Side-chain chemistry of a minibinder for an Acidovorax RNA ligase

A protein surface that mixes nonpolar and charged groups poses a double problem: a binder must cover the former while giving the latter either a partner or access to water. The site considered here, on the 2'-5' RNA ligase from Acidovorax, is such a surface, with aromatic and aliphatic side chains among a glutamate and several arginines. All structures and outcomes below are computed by structure prediction, and none has been tested experimentally.

The target sequence is: MPHQLSLPGVEPAEPRPSRPPSRRAPEQRARPHHLFFAVLAEPAAAWCADRLRRDLIARHQLAGSEVRTERLHLTLVSLDWHAEFSEAMALWAARAASGVDMPAFNIRLDRFLSFHRRRGNRPQVLCGDGEGVAGFLALYQALHDALQASWPGPHPVRAAPVITPHMTLYYSPRDVAEHPVQPLCWTVREFQLLYNRLGSGGPYRVLGRWRLDHHRFH

The starting binder, a 67-residue miniprotein, is: MKIKDLSKEQVKEIAKRYKRMRDESGLPESQLKAILEASVDGSKAIKDPPTKEEFDAFFAIIVELAK

Backbone model:
């Protein structure tokens, strides 16, 4: 049986689609397979984020590790790390995602800060205000509801946990107070189901893509 | 082991699993292919990841057996 709903929103505001070793590094290596929904940064946005990241690393003296440019994203829903890749979970996730129907939306990330972490390097992230991430939160809600409605067994109905939409640029022990940056903006027209095996390089493996429709009438 | 080292029985079992996934999910073949490729990539038994060409040849066999 799949694990009960282990959605990223059950943990406070620290989605971890790809990360350095945590306080449970040996347990994480026992669970090296990550399945998650995300919005990948489109190529132009990824390029802009990389340039901004260069300046931020220099400005804040960020010692640590980068998120690969081809991996820059905002996590929608993590389906957790597992000891083995589950075809059944991937199929359930893909079928649920096929039921999501909402318009494309603009995203704006215009603030930089360090997230808190119990130990180890902290995510250094771009975030936006409520207006800048409203569409992303709507997609998150729709996806959460679709996943819950499609769960293949009995489960309690749960409200979508509160999340902070963000793009992780870097991991560093630095604790940077929130400040504005040059806005990173684009139109989100699709979301993806991604697979990451811990220790793999290169782009995340894309298991599915779903278009957002902006043909809704205005 | 490598994907080419799978026994005929192992390949037949993978094809049965693929057929079940296809029939139960209704997902497009391209998406089922990506899921199967992820399963191979994550397999403990197959330590050397196949090249794209190797996986494509394997997948063609799986599709044929799943007819």
């Amino acid at each position: 049986m799949p694990h009960q709903l282990s959605l990223p929103g059950v943990e406070p505001a620290e989605p971890r689609p790809s990360r350095p070793p945590s306080r449970r590094a040996p347990e994480q290596r026992a669970r090296p397979h990550h399945l998650f929904f995300a919005v990948l940064a489109e190529p132009a946005a990824a390029w802009c984020a990389d340039r901004l990241r260069r300046d931020l690393i220099a400005r804040h003296q960020l010692a640590g590790s980068e998120v690969r440019t081809e991996r820059l994203h905002l996590t929608l829903v993590s389906l957790d790390w597992h000891a083995e890749f589950s075809e059944a979970m991937a199929l359930w996730a893909a079928r649920a995602a096929s039921g999501v129907d909402m318009p494309a939306f603009n995203i704006r990330l215009d603030r930089f800060l360090s997230f808190h972490r119990r130990r180890g390097n902290r995510p250094q992230v771009l975030c936006g205000d409520g207006e800048g991430v409203a569409g992303f939160l709507a997609l998150y809600q729709a996806l959460h509801d679709a996943l819950q409605a499609s769960w293949p067994g009995p489960h309690p109905v749960r409200a979508a946990p509160v999340i902070t939409p963000h793009m992780t640029l870097y991991y560093s022990p630095r604790d940077v107070a929130e400040h504005p940056v040059q806005p990173l903006c684009w139109t989100v027209r699709e979301f993806q189901l991604l697979y990451n095996r811990l220790g793999s390089g290169g782009p995340y493996r894309v298991l599915g893509r779903w278009r957002l429709d902006h043909h809704r009438f205005h | 082991m490598k994907i080419k080292d799978l026994s005929k029985e192992q390949v037949k079992e993978i094809a049965k699993r693929y057929k079940r996934m296809r029939d139960e999910s209704g997902l497009p073949e391209s998406q089922l292919k990506a899921i199967l490729e992820a399963s191979v990539d994550g397999s403990k038994a197959i330590k050397d990841p196949p090249t794209k060409e190797e996986f494509d040849a394997f997948f063609a066999i799986i599709v044929e057996l799943a007819k």

The binder meets the target through its first two helices and the loop between them. Each design is compared with the parent, the best sequence so far, from which it is made. Swaps always refer to the binder.

The first design carries Q31E in helix 2, where the glutamine rests against target G208. The swap is strongly disfavored by the calculation, and no reliable binding mode emerges. Glutamate is similar in shape but is charged and cannot donate a hydrogen bond, which may suit it poorly to a place beside the backbone of a target strand.

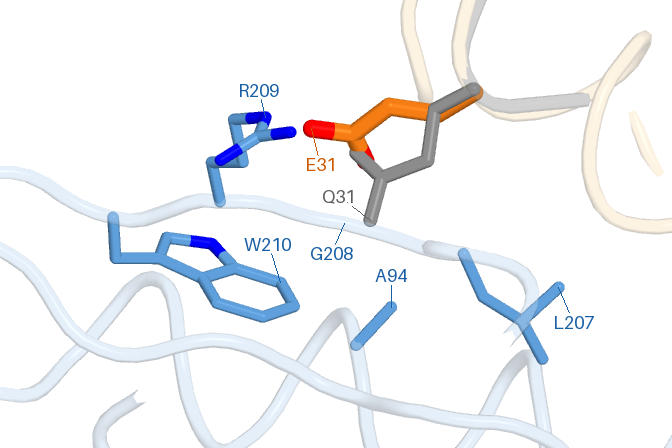
Q31E overlaid on the parent's pose near target L207, G208 and R209, with the old side chain gray, the new one orange and target residues blue. These views use one predicted model apiece and draw its polar contacts as dashes; the text follows the consensus of the predictions, so the two can differ.

R17Q replaces a helix 1 arginine that lies against target E87 and forms a salt bridge with it. This is predicted to weaken binding. The shorter, neutral glutamine only grazes E87, so the lost ion pair and the lost packing are the likely costs.

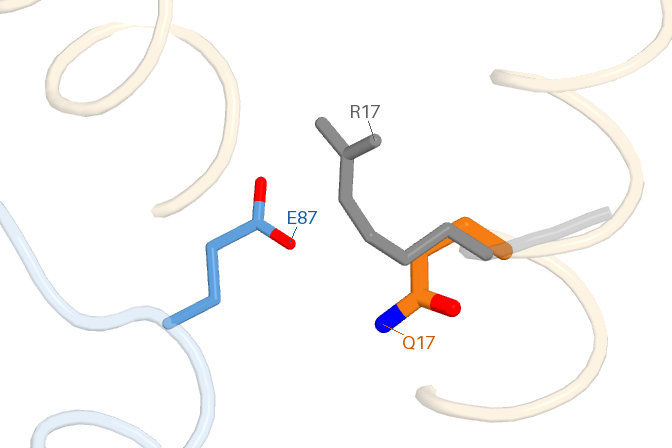
R17Q beside target E87.

In helix 2, S39R changes a serine that contacts target F85 and E87 and hydrogen-bonds to the latter. The modelled interface deteriorates. The arginine keeps both neighbours and forms a salt bridge with E87, but the one between binder D41 and target R197 disappears. A long side chain here may shift the helix, trading one ion pair for another.

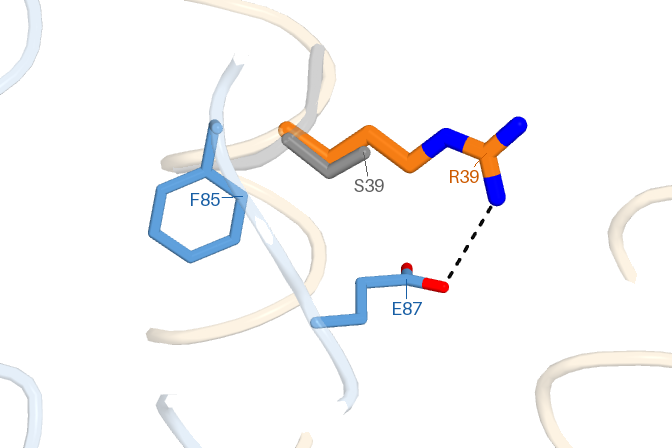
S39R with target F85 and E87.

The next design combines E24F in helix 1 with A34E in helix 2. In the parent, E24 makes a backbone hydrogen bond to target R95, and A34 sits against target L207. The predicted effect is negative. F24 preserves the backbone bond, while E34 still contacts L207 and adds a salt bridge to target R205. Placing a charge against leucine or exposing a phenylalanine could be costly, but the contacts do not identify the cause.

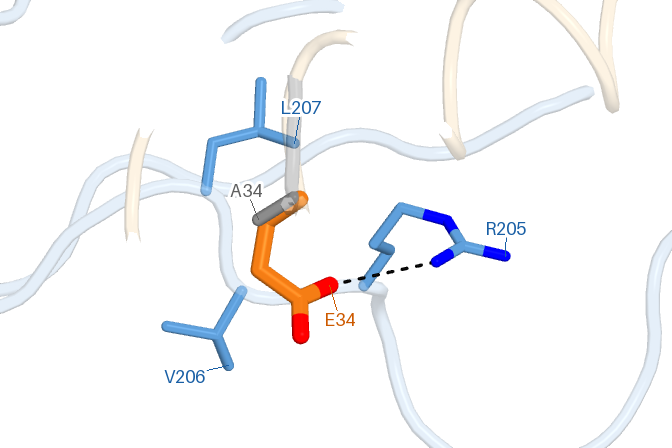
A34E next to target R205, V206 and L207.

R17K, E37M and G42H are made together. R17 pairs with target E87, E37 in helix 2 pairs with target R205, and G42, further along that helix, only brushes target H33 and Y195. The calculation heavily disfavors this design and cannot place it with confidence. Methionine cannot form a salt bridge, lysine has less reach than arginine, and histidine needs far more room than glycine; any of these could contribute.

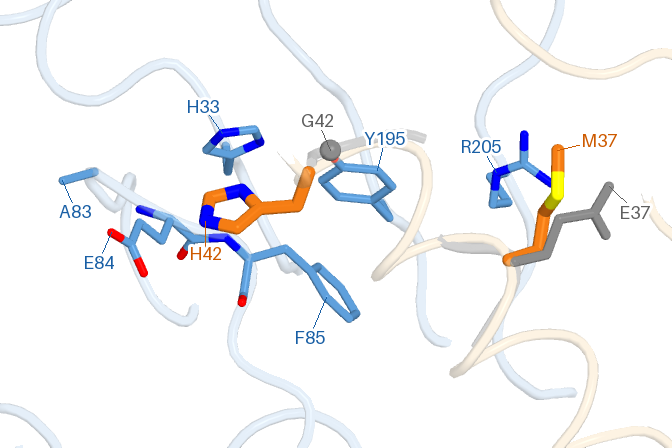
G42H and E37M superimposed on the parent's pose, with target H33, F85, Y195 and R205.

G42I alters the glycine near target H33 and Y195 on its own. Binding is predicted to weaken. Isoleucine does settle against target F85 and Y195, but binder R17 and M21 lose their packing on target E87, and binder Q31 leaves target G208. The branched side chain seems to act as a wedge, gaining local contact at the expense of the wider fit.

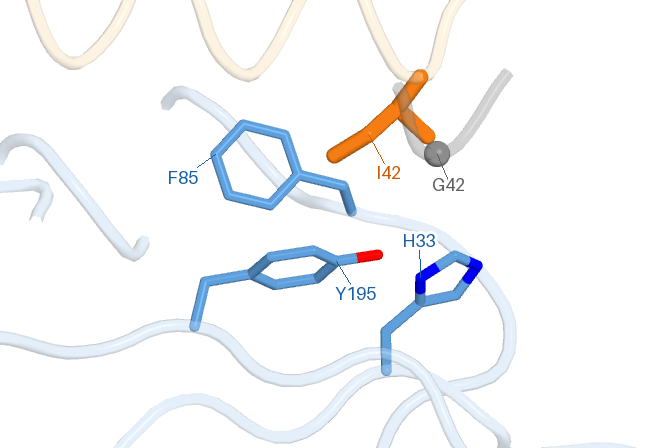
G42I among target H33, F85 and Y195.

Q31Y, I35Y and S39F put aromatic rings along one face of helix 2. Q31 ordinarily touches target G208, I35 nestles among target F85, E87, A90 and L91, and S39 hydrogen-bonds to target E87. The predicted effect is severely negative, leaving no dependable model of the complex. The combined bulk probably exceeds the available space, although no single ring can be blamed.

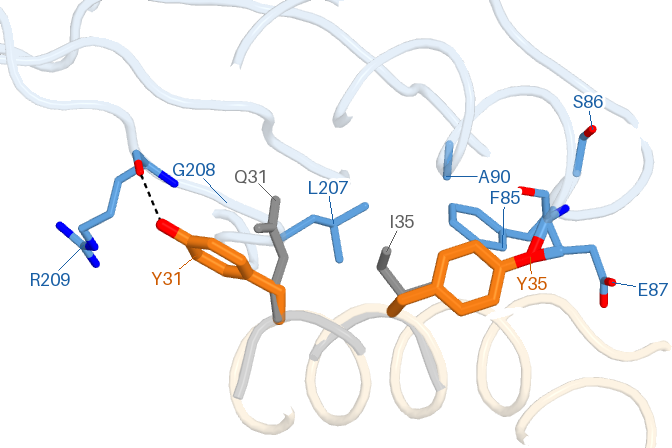
I35Y and Q31Y near target F85, E87, A90, L207 and G208.

L36K concerns a helix 2 leucine that makes only glancing contact with target E87. The swap is predicted to weaken binding greatly, and the binder has no convincing placement. So little direct contact does not explain the result. The leucine may support the binder's own fold, a role that a charged lysine would fill poorly.

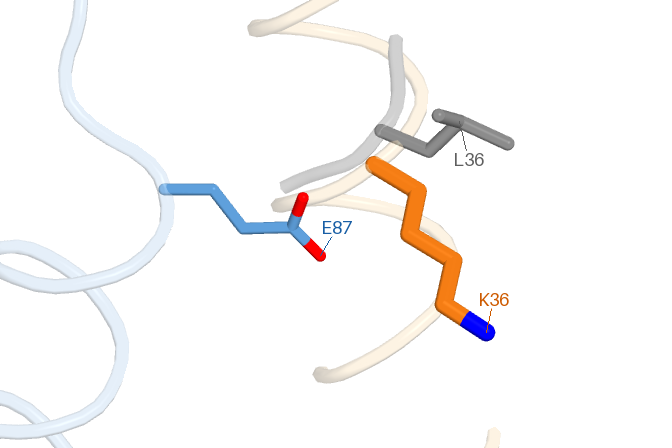
L36K with target E87.

Another design joins E24K, L27I and I35V. E24 bonds through its backbone to target R95, L27 in the connecting loop lies on target A94 and R95, and I35 contacts target F85, E87, A90 and L91. The modelled interface deteriorates sharply, with no trustworthy pose remaining. Valine may underfill its site, isoleucine branches differently from leucine, and lysine brings positive charge near R95, but these effects cannot be separated.

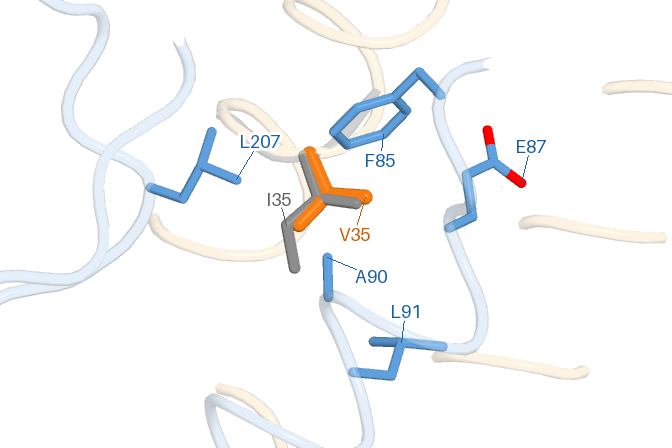
I35V laid onto the parent's pose, with target F85, E87, A90, L91 and L207.

G42A is paired with E53K. The glycine lies at the margin of target H33 and Y195, while E53 in helix 3 has no persistent target contact. This pair is favored by the calculation and becomes the parent. A42 now rests on target F85, and K53 remains away from the interface. A methyl group may fit where isoleucine is too large, and alanine generally stabilizes helices better than glycine, though E53K could share the credit.

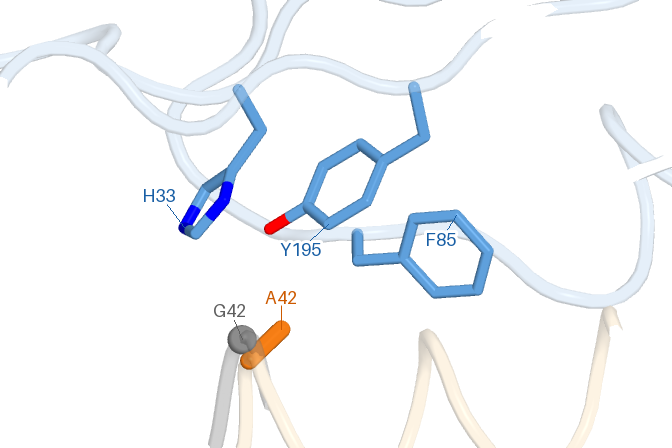
G42A beside target H33, F85 and Y195.

I35M and E37I change the isoleucine seated among target F85, E87, A90 and L91 and the glutamate paired with target R205. A large loss of binding is predicted, and the complex is no longer modelled reliably. Flexible methionine may fit less snugly, while isoleucine offers R205 no countercharge. As with E37M, the glutamate is removed alongside another change, so its own contribution stays uncertain.

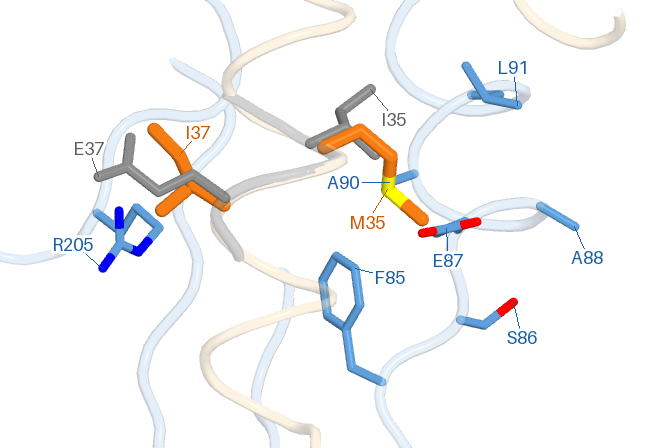
I35M and E37I overlaid on the parent's pose, with target F85, E87, A90, L91 and R205.

I46L lies in the loop after helix 2, at a residue with no lasting hold on the target. The calculation strongly disfavors it. The binder adopts a different pose, in which L46 meets target L91 and R95, a patch previously covered by helix 1 and the connecting loop. Isoleucine may help shape its own loop, but the contacts leave so large a response unexplained.

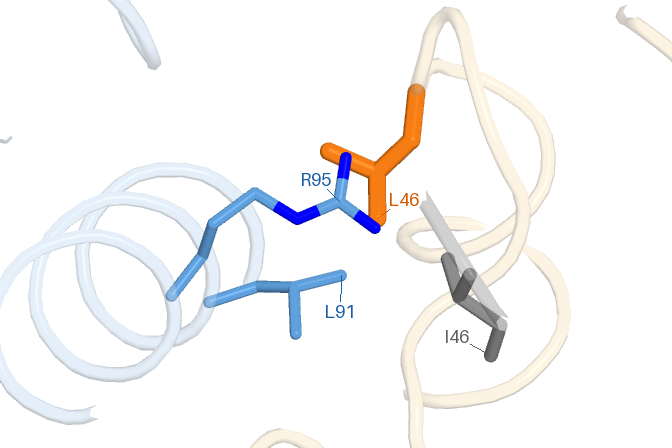
I46L near target L91 and R95, with the old binder laid onto the new pose.

A45P changes the neighbouring loop alanine, which also lacks a stable target contact. Predicted binding is essentially unchanged, and the parent is retained. P45 skims target R197, binder K44 gains a backbone hydrogen bond to it, and binder I46 settles on target R197 and G199. Meanwhile binder L27 loses contact with target L91, so gains and losses may cancel.

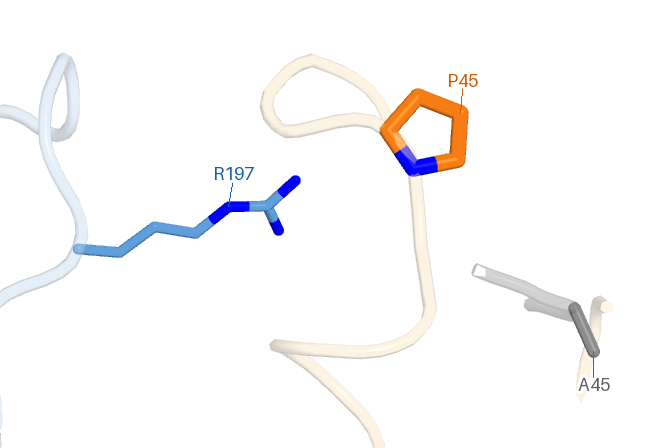
A45P and target R197, with the old binder superimposed on the new pose.

In the same loop, K44L replaces a lysine that lightly touches target E84. The swap is predicted to strengthen binding and is carried forward. L44 makes a backbone hydrogen bond to target R197, although binder R17 and L27 lose packing on target E87 and L91, respectively. Since the new bond uses the backbone, leucine probably acts indirectly, by altering the loop's shape or removing positive charge near R197.

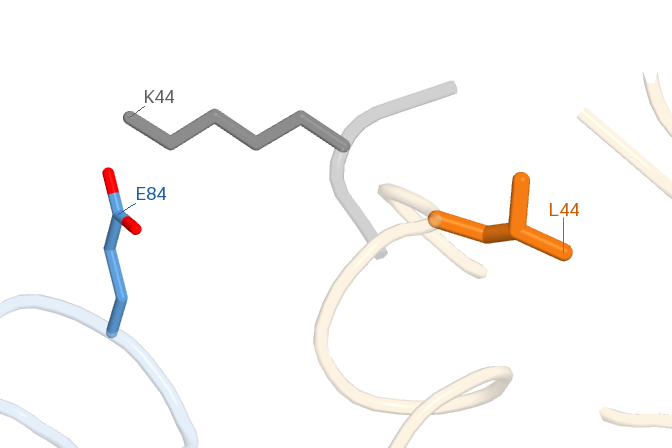
K44L with target E84.

I35W changes only the helix 2 isoleucine, which in this parent contacts target F85, E87 and A90. Here the predicted effect is strongly negative, and no credible pose is found. The indole ring is probably too large for the space. Together with the designs containing tyrosine, valine and methionine, this suggests a demanding shape requirement, though only tryptophan is examined in isolation.

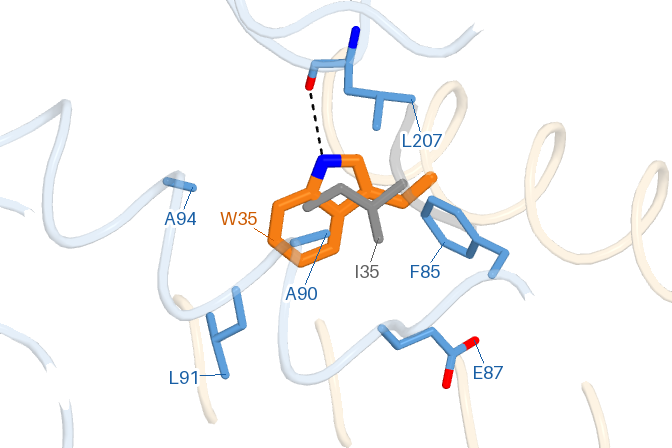
I35W amid target F85, E87, A90, L91, A94 and L207.

A45P is now made in the parent containing L44, where the alanine again has no regular contact with the target. The modelled interface improves, and the proline is kept. P45 itself only grazes target R197, so direct contact offers little explanation. Proline restricts the backbone and may steady a loop conformation that L44 encourages, which would account for its neutral effect beside K44.

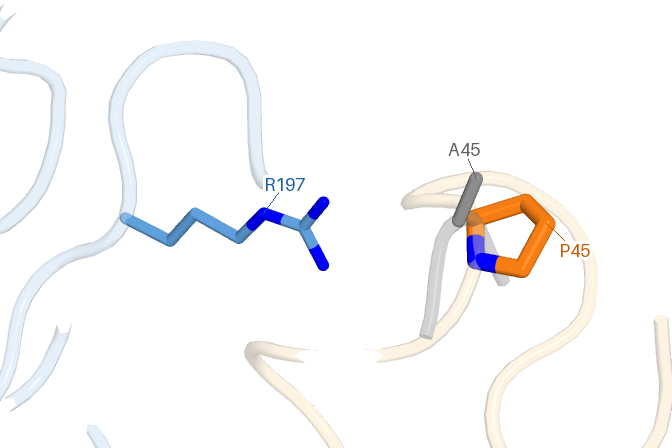
A45P beside target R197.

D23E in helix 1, L32V in helix 2 and P49A in the loop before helix 3 are introduced together. Only L32 approaches the target, touching L91 lightly. The combination is favored by the calculation and becomes the parent. None of the new residues maintains a target contact, so the benefit may arise within the binder. Glutamate suits a helix better than aspartate, for example, but no individual swap can be credited.

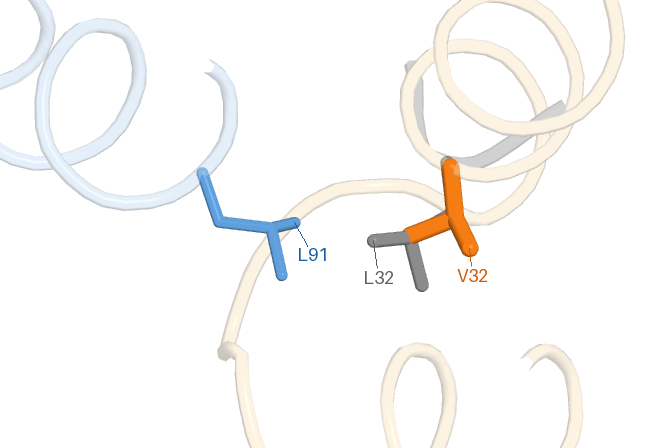
L32V near target L91.

This design is the best overall. It carries D23E, L32V, G42A, K44L, A45P, P49A and E53K, has a confidently modelled interface, and is predicted to bind far better than the starting sequence.

Its sequence is: MKIKDLSKEQVKEIAKRYKRMREESGLPESQVKAILEASVDASLPIKDAPTKKEFDAFFAIIVELAK

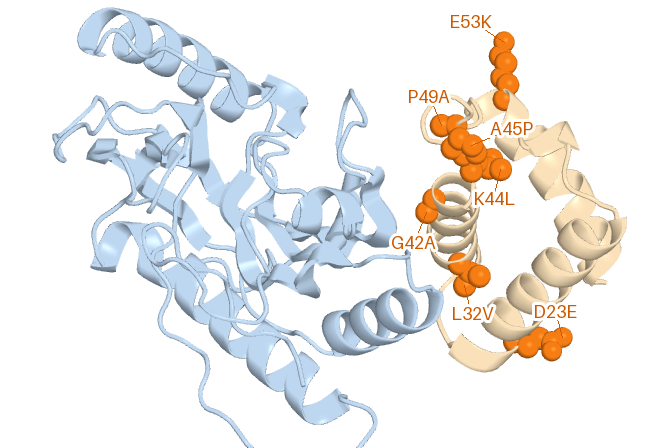
The final complex, with the target pale blue, the binder pale orange and side chains that differ from the start as orange spheres.

For this target, the predictions favor a closely fitted nonpolar centre bordered by complementary polar groups. Binder I35 occupies the patch formed by target F85, A90 and L91, with binder M21 and L27 extending the cover across target L91, A94 and R95. Small side chains suit the face of helix 2 over target F85: alanine at binder position 38, serine at 39 and alanine at 42. Target E87 is served by the long cation of binder R17 and a hydrogen bond from S39, while binder E37 and D41 pair with target R205 in the final model. The neutral amide of binder Q31 hydrogen-bonds to the backbone of target L207, as a glutamate could not readily do. Beyond helix 2, the calculation prefers binder L44, P45 and I46, in a loop that lies against target R197 and G199.

The predictions argue against bulk at binder positions 35, 39 and 42, an acid at 31, and loss of the charge at 17. They also counsel keeping binder L36 and I46, whose importance is not apparent from their contacts in the starting design. An added salt bridge or nonpolar contact is not enough in itself, and is unlikely to be favored if it disturbs the existing fit.